Interviewer: The target is the toxin HicA from Eubacteriales: MTKKEKLIERIKTAKVVDFEDVDLLLKQLGFSRRVEGSHHTYVNAPYVIVIAVHGKQLKRVYLKNVQDLLSRWGINPFCRMIRRM

The starting nanobody is: QVQLVESGGGLVQAGGSLRLSCAASGLTSSIRFMAWFRRAPGKEREFVAAIIRSMGETYYADSVKGRFTISRDHAKNTVSLQMNSLRPEDTAVYYCAADSNPTMVALTDEGEYDYWGQGTRVTVSA

Designer: All structures and outcomes here come from computational predictions, and none is measured.

Interviewer: Numbering sequentially along each chain, what does Leu107Lys do in the binder's CDR3 loop?

Designer: The starting design, our parent, has no reliable placement on the target, so Leu107 has no assignable contacts. The change is predicted to be damaging, and the parent stays. The mutant cannot be placed either, but a charged side chain may be a poor substitute for a hydrophobic one here.

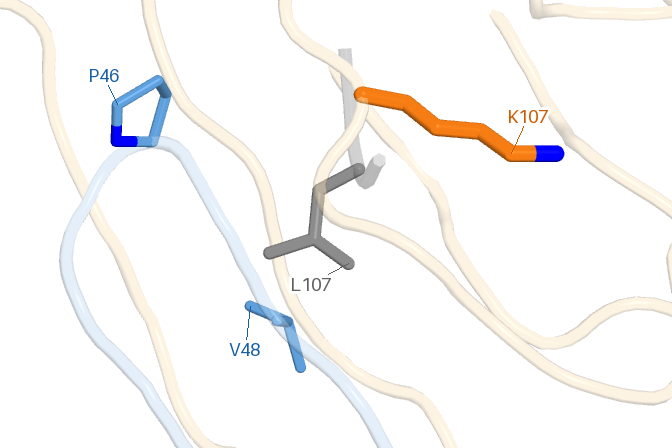
Leu107Lys is shown with the old side chain in gray, the new one in orange, and target Pro46 and Val48 in blue. Throughout, dashed lines are the polar contacts of just the one model drawn; the description keeps to bonds found in a majority of the models.

Interviewer: What about Val105Leu, in the same loop?

Designer: Val105's partners are uncertain. Leucine is predicted to be tolerated, with no gain, so valine stays. The binding geometry remains unresolved, though it is plausible that one aliphatic side chain can stand in for another.

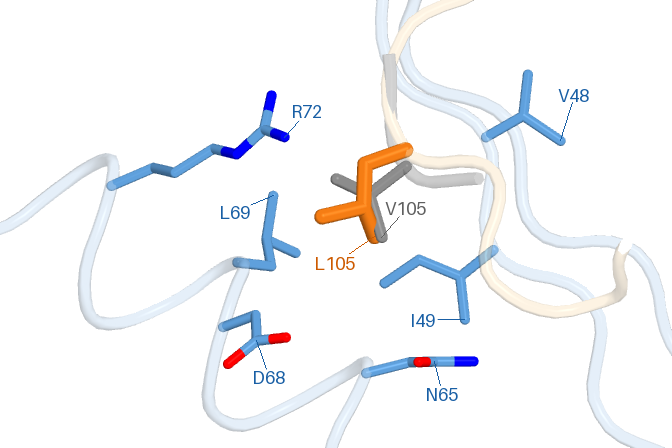
Val105Leu is shown with target Val48, Ile49, Asn65, Asp68, Leu69 and Arg72.

Interviewer: And Thr103Asn, also in CDR3?

Designer: I cannot say what Thr103 touches. Predicted affinity is about the same, and the change is not kept. Asparagine has no dependable contacts either, and the two small polar residues may simply be interchangeable here.

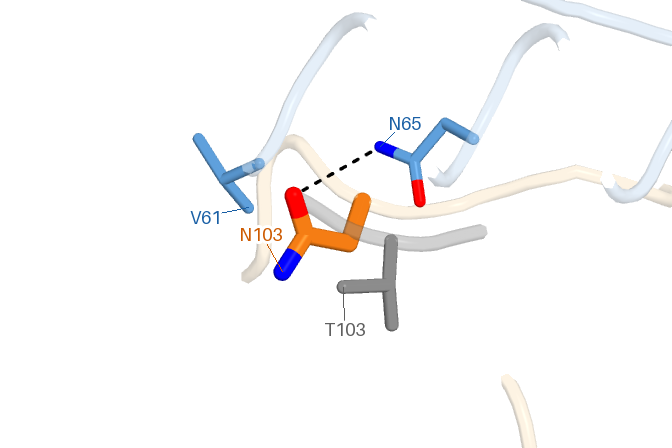
Thr103Asn appears with target Val61 and Asn65.

Interviewer: Moving to CDR2, how does Tyr59His fare?

Designer: Tyr59 has no established partner in this parent. The change is predicted to be harmless but brings no benefit, so tyrosine remains. The mutant's placement is still doubtful; perhaps histidine preserves enough of the flat ring character.

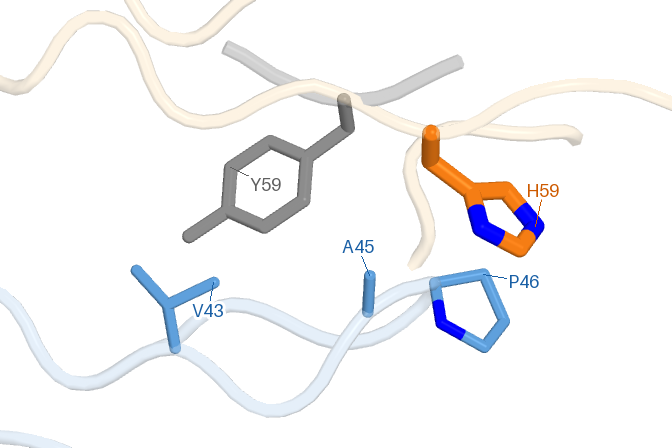
Tyr59His is drawn with target Val43, Ala45 and Pro46.

Interviewer: What happens with Ile52Asn in that loop?

Designer: Ile52's contacts are likewise unknown. This change is predicted to weaken binding and is dropped. No trustworthy complex explains why, but asparagine is polar and roughly similar in size, which suggests that the loss of hydrophobic character matters.

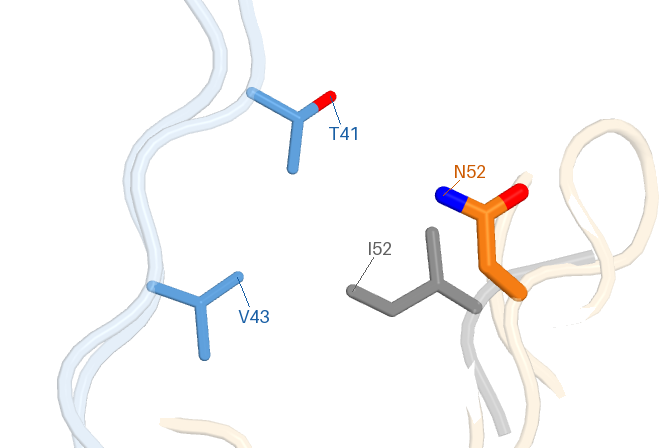
Ile52Asn is shown alongside target Thr41 and Val43.

Interviewer: Back in CDR3, what does Met104Trp do?

Designer: It replaces a flexible side chain whose neighbors on the target are undetermined. The change is predicted to be harmful, so methionine stays. The mutant's orientation is also uncertain, and I can only suggest that a large, rigid ring is harder to accommodate.

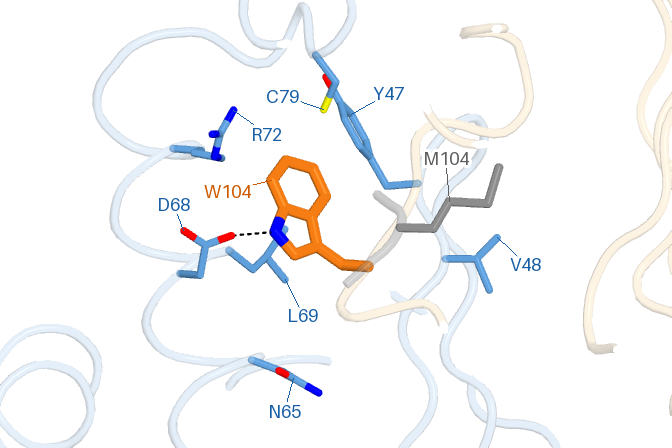
Met104Trp is shown with the old binder overlaid on the new pose, with target residues including Tyr47, Val48, Leu69 and Arg72.

Interviewer: How about Val105Pro?

Designer: The parent's valine still has no defined contacts. Predicted affinity is lower, and proline is set aside. Neither design docks convincingly, but proline removes the backbone NH and restricts the loop's shape, which could explain why it differs from leucine.

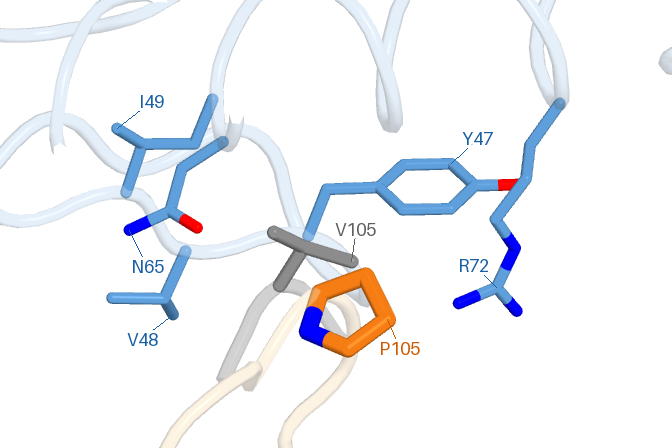
Val105Pro appears with target Tyr47, Val48, Ile49, Asn65 and Arg72.

Interviewer: What does Ile52Trp give in CDR2?

Designer: Again, I have no partners to name for isoleucine. Tryptophan is predicted to be tolerated, leaving the parent in place. Its contacts are unresolved, but taken with the asparagine result, this suggests that hydrophobicity matters more than exact size at this position.

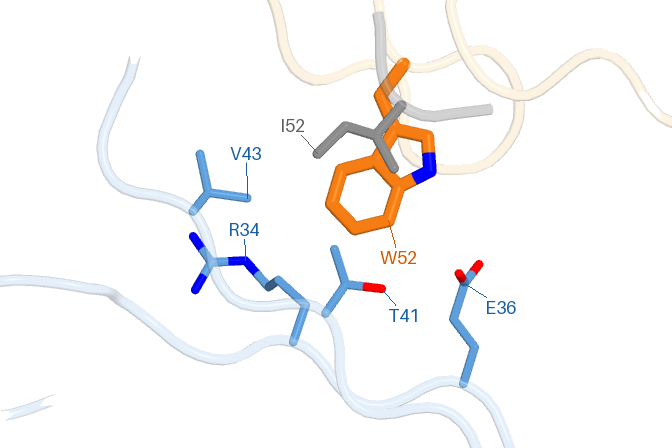
Ile52Trp is drawn with target Arg34, Glu36, Thr41 and Val43.

Interviewer: And Ala106Arg in CDR3?

Designer: Where Ala106 meets the target is unclear. Predicted affinity is essentially unchanged, and alanine is retained. The mutant has no settled binding mode, though tolerance of such a long, charged side chain hints that it can reach toward solvent.

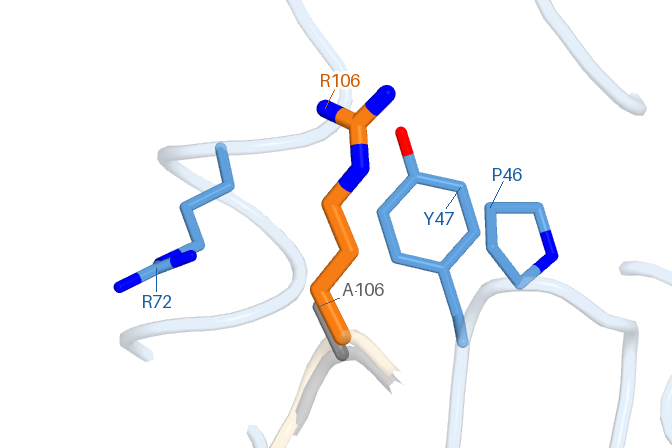
Ala106Arg is shown with target Pro46, Tyr47 and Arg72.

Interviewer: What about a negative charge next door, with Leu107Asp?

Designer: Leu107 remains without assignable contacts. Aspartate is predicted to be damaging and is not carried forward. The complex is too uncertain to interpret, but since both charges do worse than leucine, the shared problem may be the loss of a nonpolar side chain.

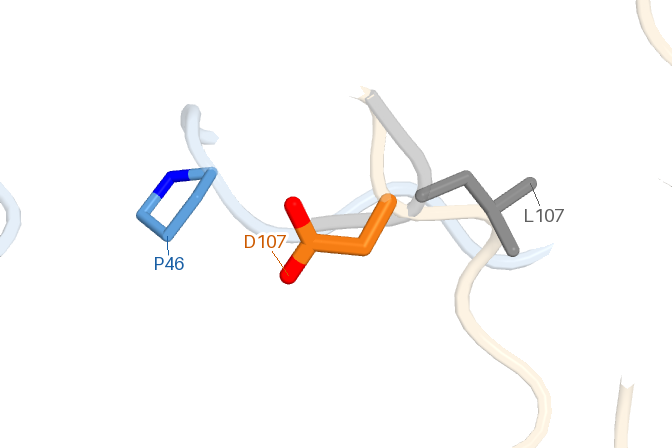
Leu107Asp is shown with target Pro46, with the old binder superimposed on the new pose.

Interviewer: How does Ala106Gly compare with the parent?

Designer: It removes a methyl group with no known partner. The change is predicted to weaken binding, so alanine stays. There are no reliable new contacts to consult; glycine may make the loop more flexible and thus more costly to order.

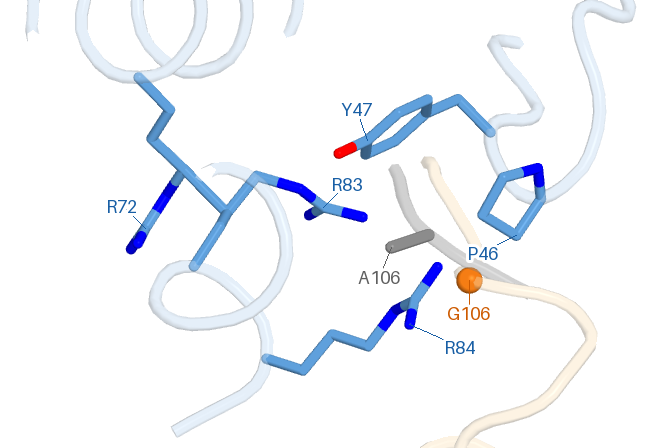
Ala106Gly appears with target Pro46, Tyr47, Arg72, Arg83 and Arg84.

Interviewer: What does an aromatic ring do in Val105Phe?

Designer: Valine's surroundings are undefined, as before. Phenylalanine is predicted to be harmless, without displacing the parent. Its placement is unsure too, but the leucine, phenylalanine and proline mutants together suggest that this position is more sensitive to backbone chemistry than to bulk.

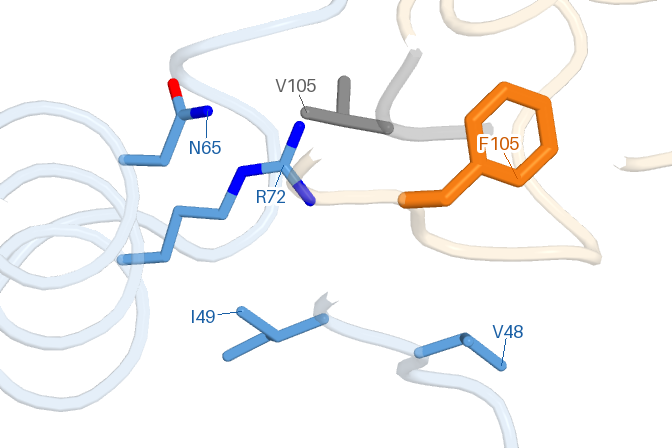
Val105Phe is drawn with target Val48, Ile49, Asn65 and Arg72.

Interviewer: And Ala106Pro?

Designer: Alanine's contacts are still an open question. Proline is predicted to be harmful and is discarded. Without a credible complex this is only an inference, but the position may prefer ordinary backbone geometry, which alanine and arginine share and from which glycine and proline depart.

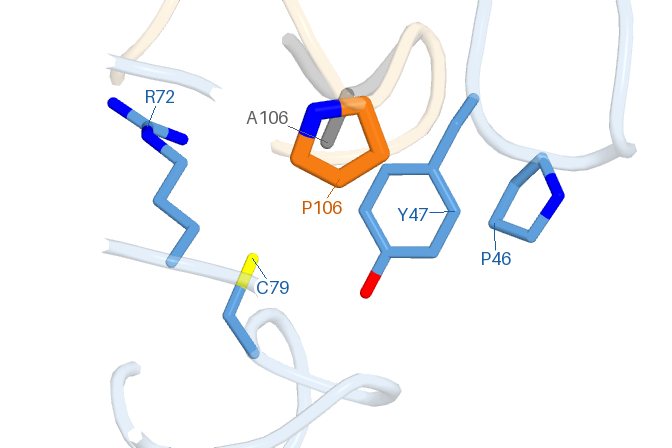
Ala106Pro is shown with the old binder laid over the new pose, with target Pro46, Tyr47, Arg72 and Cys79.

Interviewer: Earlier in CDR3, what happens with Pro102Tyr?

Designer: Pro102 has no contacts I can trust. The change is predicted to be strongly advantageous, and this mutant becomes the parent. The nanobody now has a well-defined placement, with Tyr102 resting against target Tyr62 and making a backbone hydrogen bond to target Asn65. Removing proline may free the loop to adopt a suitable shape, while the ring adds packing surface. This one substitution cannot separate those effects.

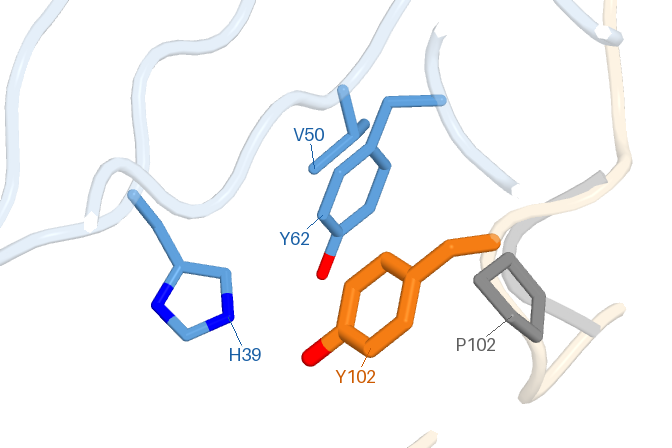
Pro102Tyr appears with target His39, Val50 and Tyr62.

Interviewer: On that parent, what does Phe33Leu do in CDR1?

Designer: Phe33 lies against target Val48 and Val50. Predicted affinity is far lower with leucine, so phenylalanine stays. The mutant can no longer be placed reliably. Leucine is also hydrophobic, so the likely loss is the reach and broad face of the ring across the two valines.

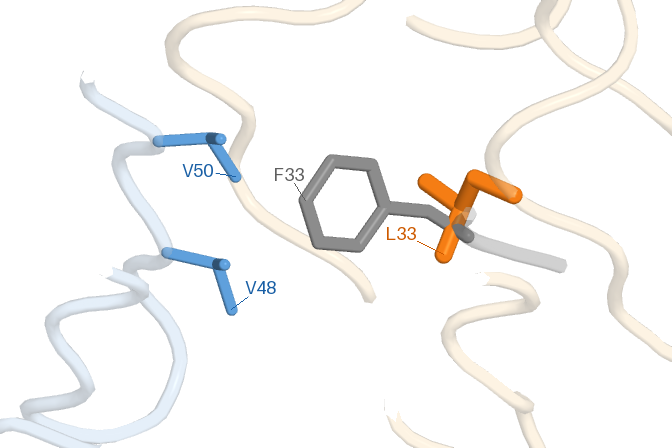
Phe33Leu is shown with target Val48 and Val50.

Interviewer: What about Asp109Tyr in CDR3?

Designer: Asp109 forms a salt bridge with target Arg72. The modelled interface deteriorates sharply, and the change is rejected. No dependable binding geometry remains. Tyrosine cannot supply the negative charge, which probably accounts for the loss, although its bulk could also contribute.

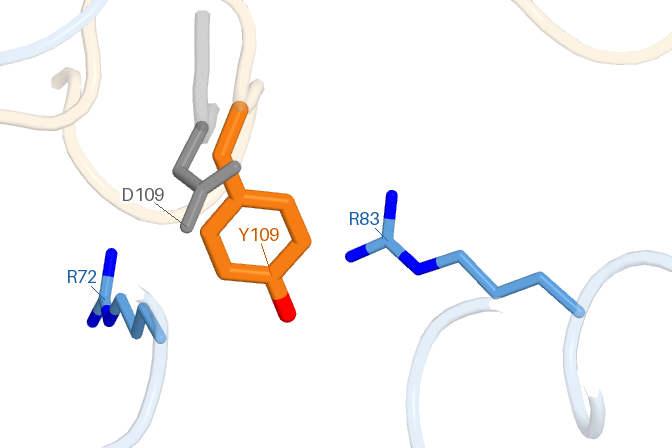
Asp109Tyr is drawn with target Arg72 and Arg83.

Interviewer: How does Met55Val fare in CDR2?

Designer: Met55 touches Arg34, Thr41 and Val43 on the target's strands. Valine is predicted to be tolerated but offers no advantage, so methionine is kept. The shorter side chain reaches only target Arg34, suggesting that methionine's other contacts contribute little.

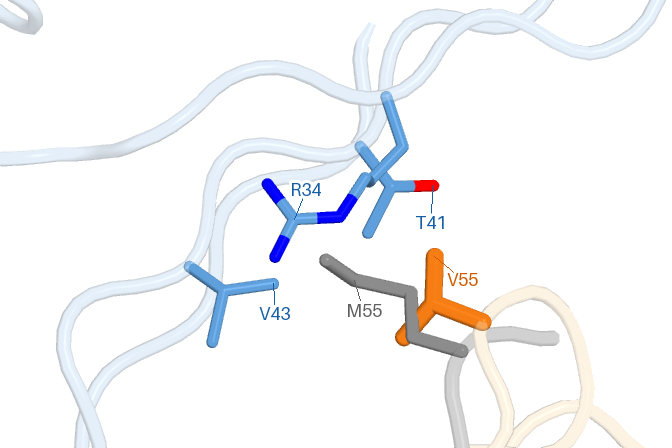
Met55Val appears with target Arg34, Thr41 and Val43.

Interviewer: And Glu112Asp, in CDR3?

Designer: Glu112 makes a salt bridge with target Arg72, but also sits near the negative Asp68 on the same target helix. The change is predicted to be helpful and joins Tyr102 in the parent. Asp112 keeps the bridge without the close approach to Asp68, so the shorter side chain probably preserves attraction while easing repulsion.

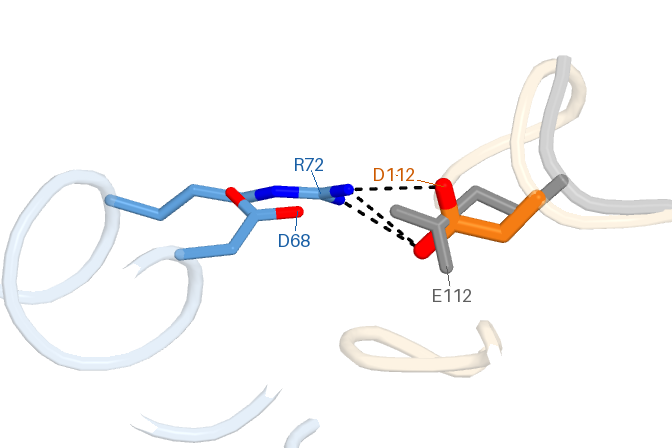
Glu112Asp is shown with target Asp68 and Arg72.

Interviewer: What does reversing that charge with Asp112Arg do?

Designer: The parent's Asp112 pairs with target Arg72. Arginine is predicted to strengthen binding, and it is carried forward. Arg112 forms a salt bridge with target Asp68 instead, although it lies near the positive Arg72, and binder Thr108 loses its contact with target Pro46. Since binder Asp109 already pairs with Arg72, engaging Asp68 may complement the helix better. The contacts alone do not show why that outweighs the costs.

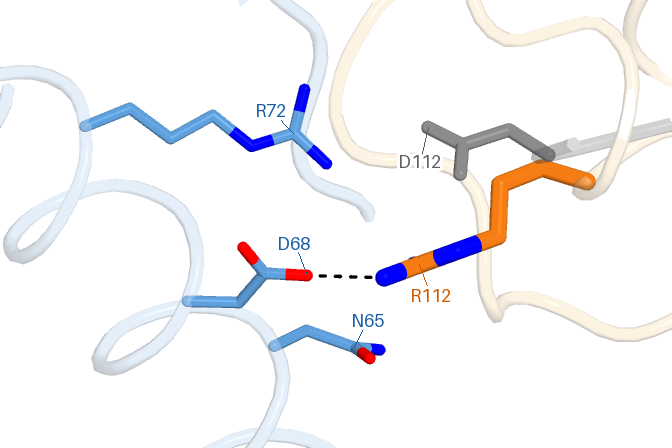
Asp112Arg is drawn with target Asn65, Asp68 and Arg72.

Interviewer: Which design comes out best overall?

Designer: The one carrying Pro102Tyr/Glu112Arg relative to the start. Its modelled interface is far better and is predicted with confidence. Its sequence is: QVQLVESGGGLVQAGGSLRLSCAASGLTSSIRFMAWFRRAPGKEREFVAAIIRSMGETYYADSVKGRFTISRDHAKNTVSLQMNSLRPEDTAVYYCAADSNYTMVALTDEGRYDYWGQGTRVTVSA

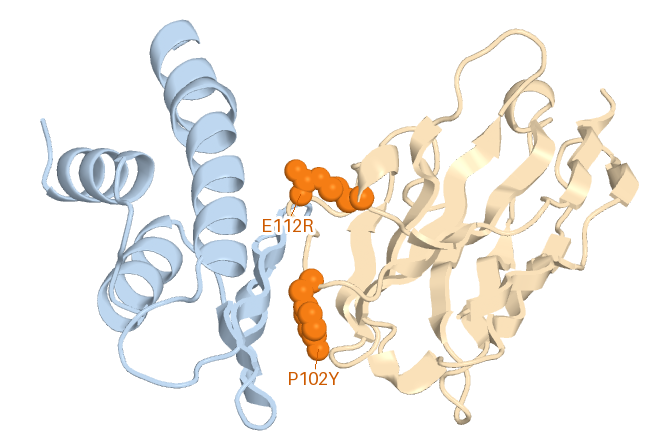
The whole final complex shows the target in pale blue, the binder in pale orange, and the side chains that differ from the start as orange spheres.

Interviewer: What does this target want from a binder?

Designer: The predictions favor a CDR3 that lays its backbone along the target's. In the final model, binder Val105 and Leu107 make main-chain hydrogen bonds with target Val48 and Pro46, respectively. Val105 also nestles against target Asn65, Asp68, Leu69 and Arg72, while binder Met104 and Leu107 cover target Val48, and binder Ala106 meets target Tyr47. Tyrosine at binder position 102 brings the largest gain. In this model it touches target His39 and Val50, hydrogen bonds to His39 and keeps the backbone bond to Asn65.

They also favor hydrophobic cover for the target's strands: the ring of binder Phe33 over target Val48 and Val50, and a nonpolar residue at binder position 52 over target Val43 and Val48. Facing the helix, they prefer complementary charges, with binder Asp109 for target Arg72 and binder Arg112 for target Asp68. Binder positions 55, 59 and 103 look more forgiving, though each has only one substitution behind it.

Within the binder, the predictions argue most strongly against proline at 102, leucine at 33 and tyrosine at 109. They also disfavor proline at 105 or 106, glycine at 106, charge at 107, tryptophan at 104 and asparagine at 52, although those comparisons involve designs with no reliable placement, so their structural explanations remain tentative.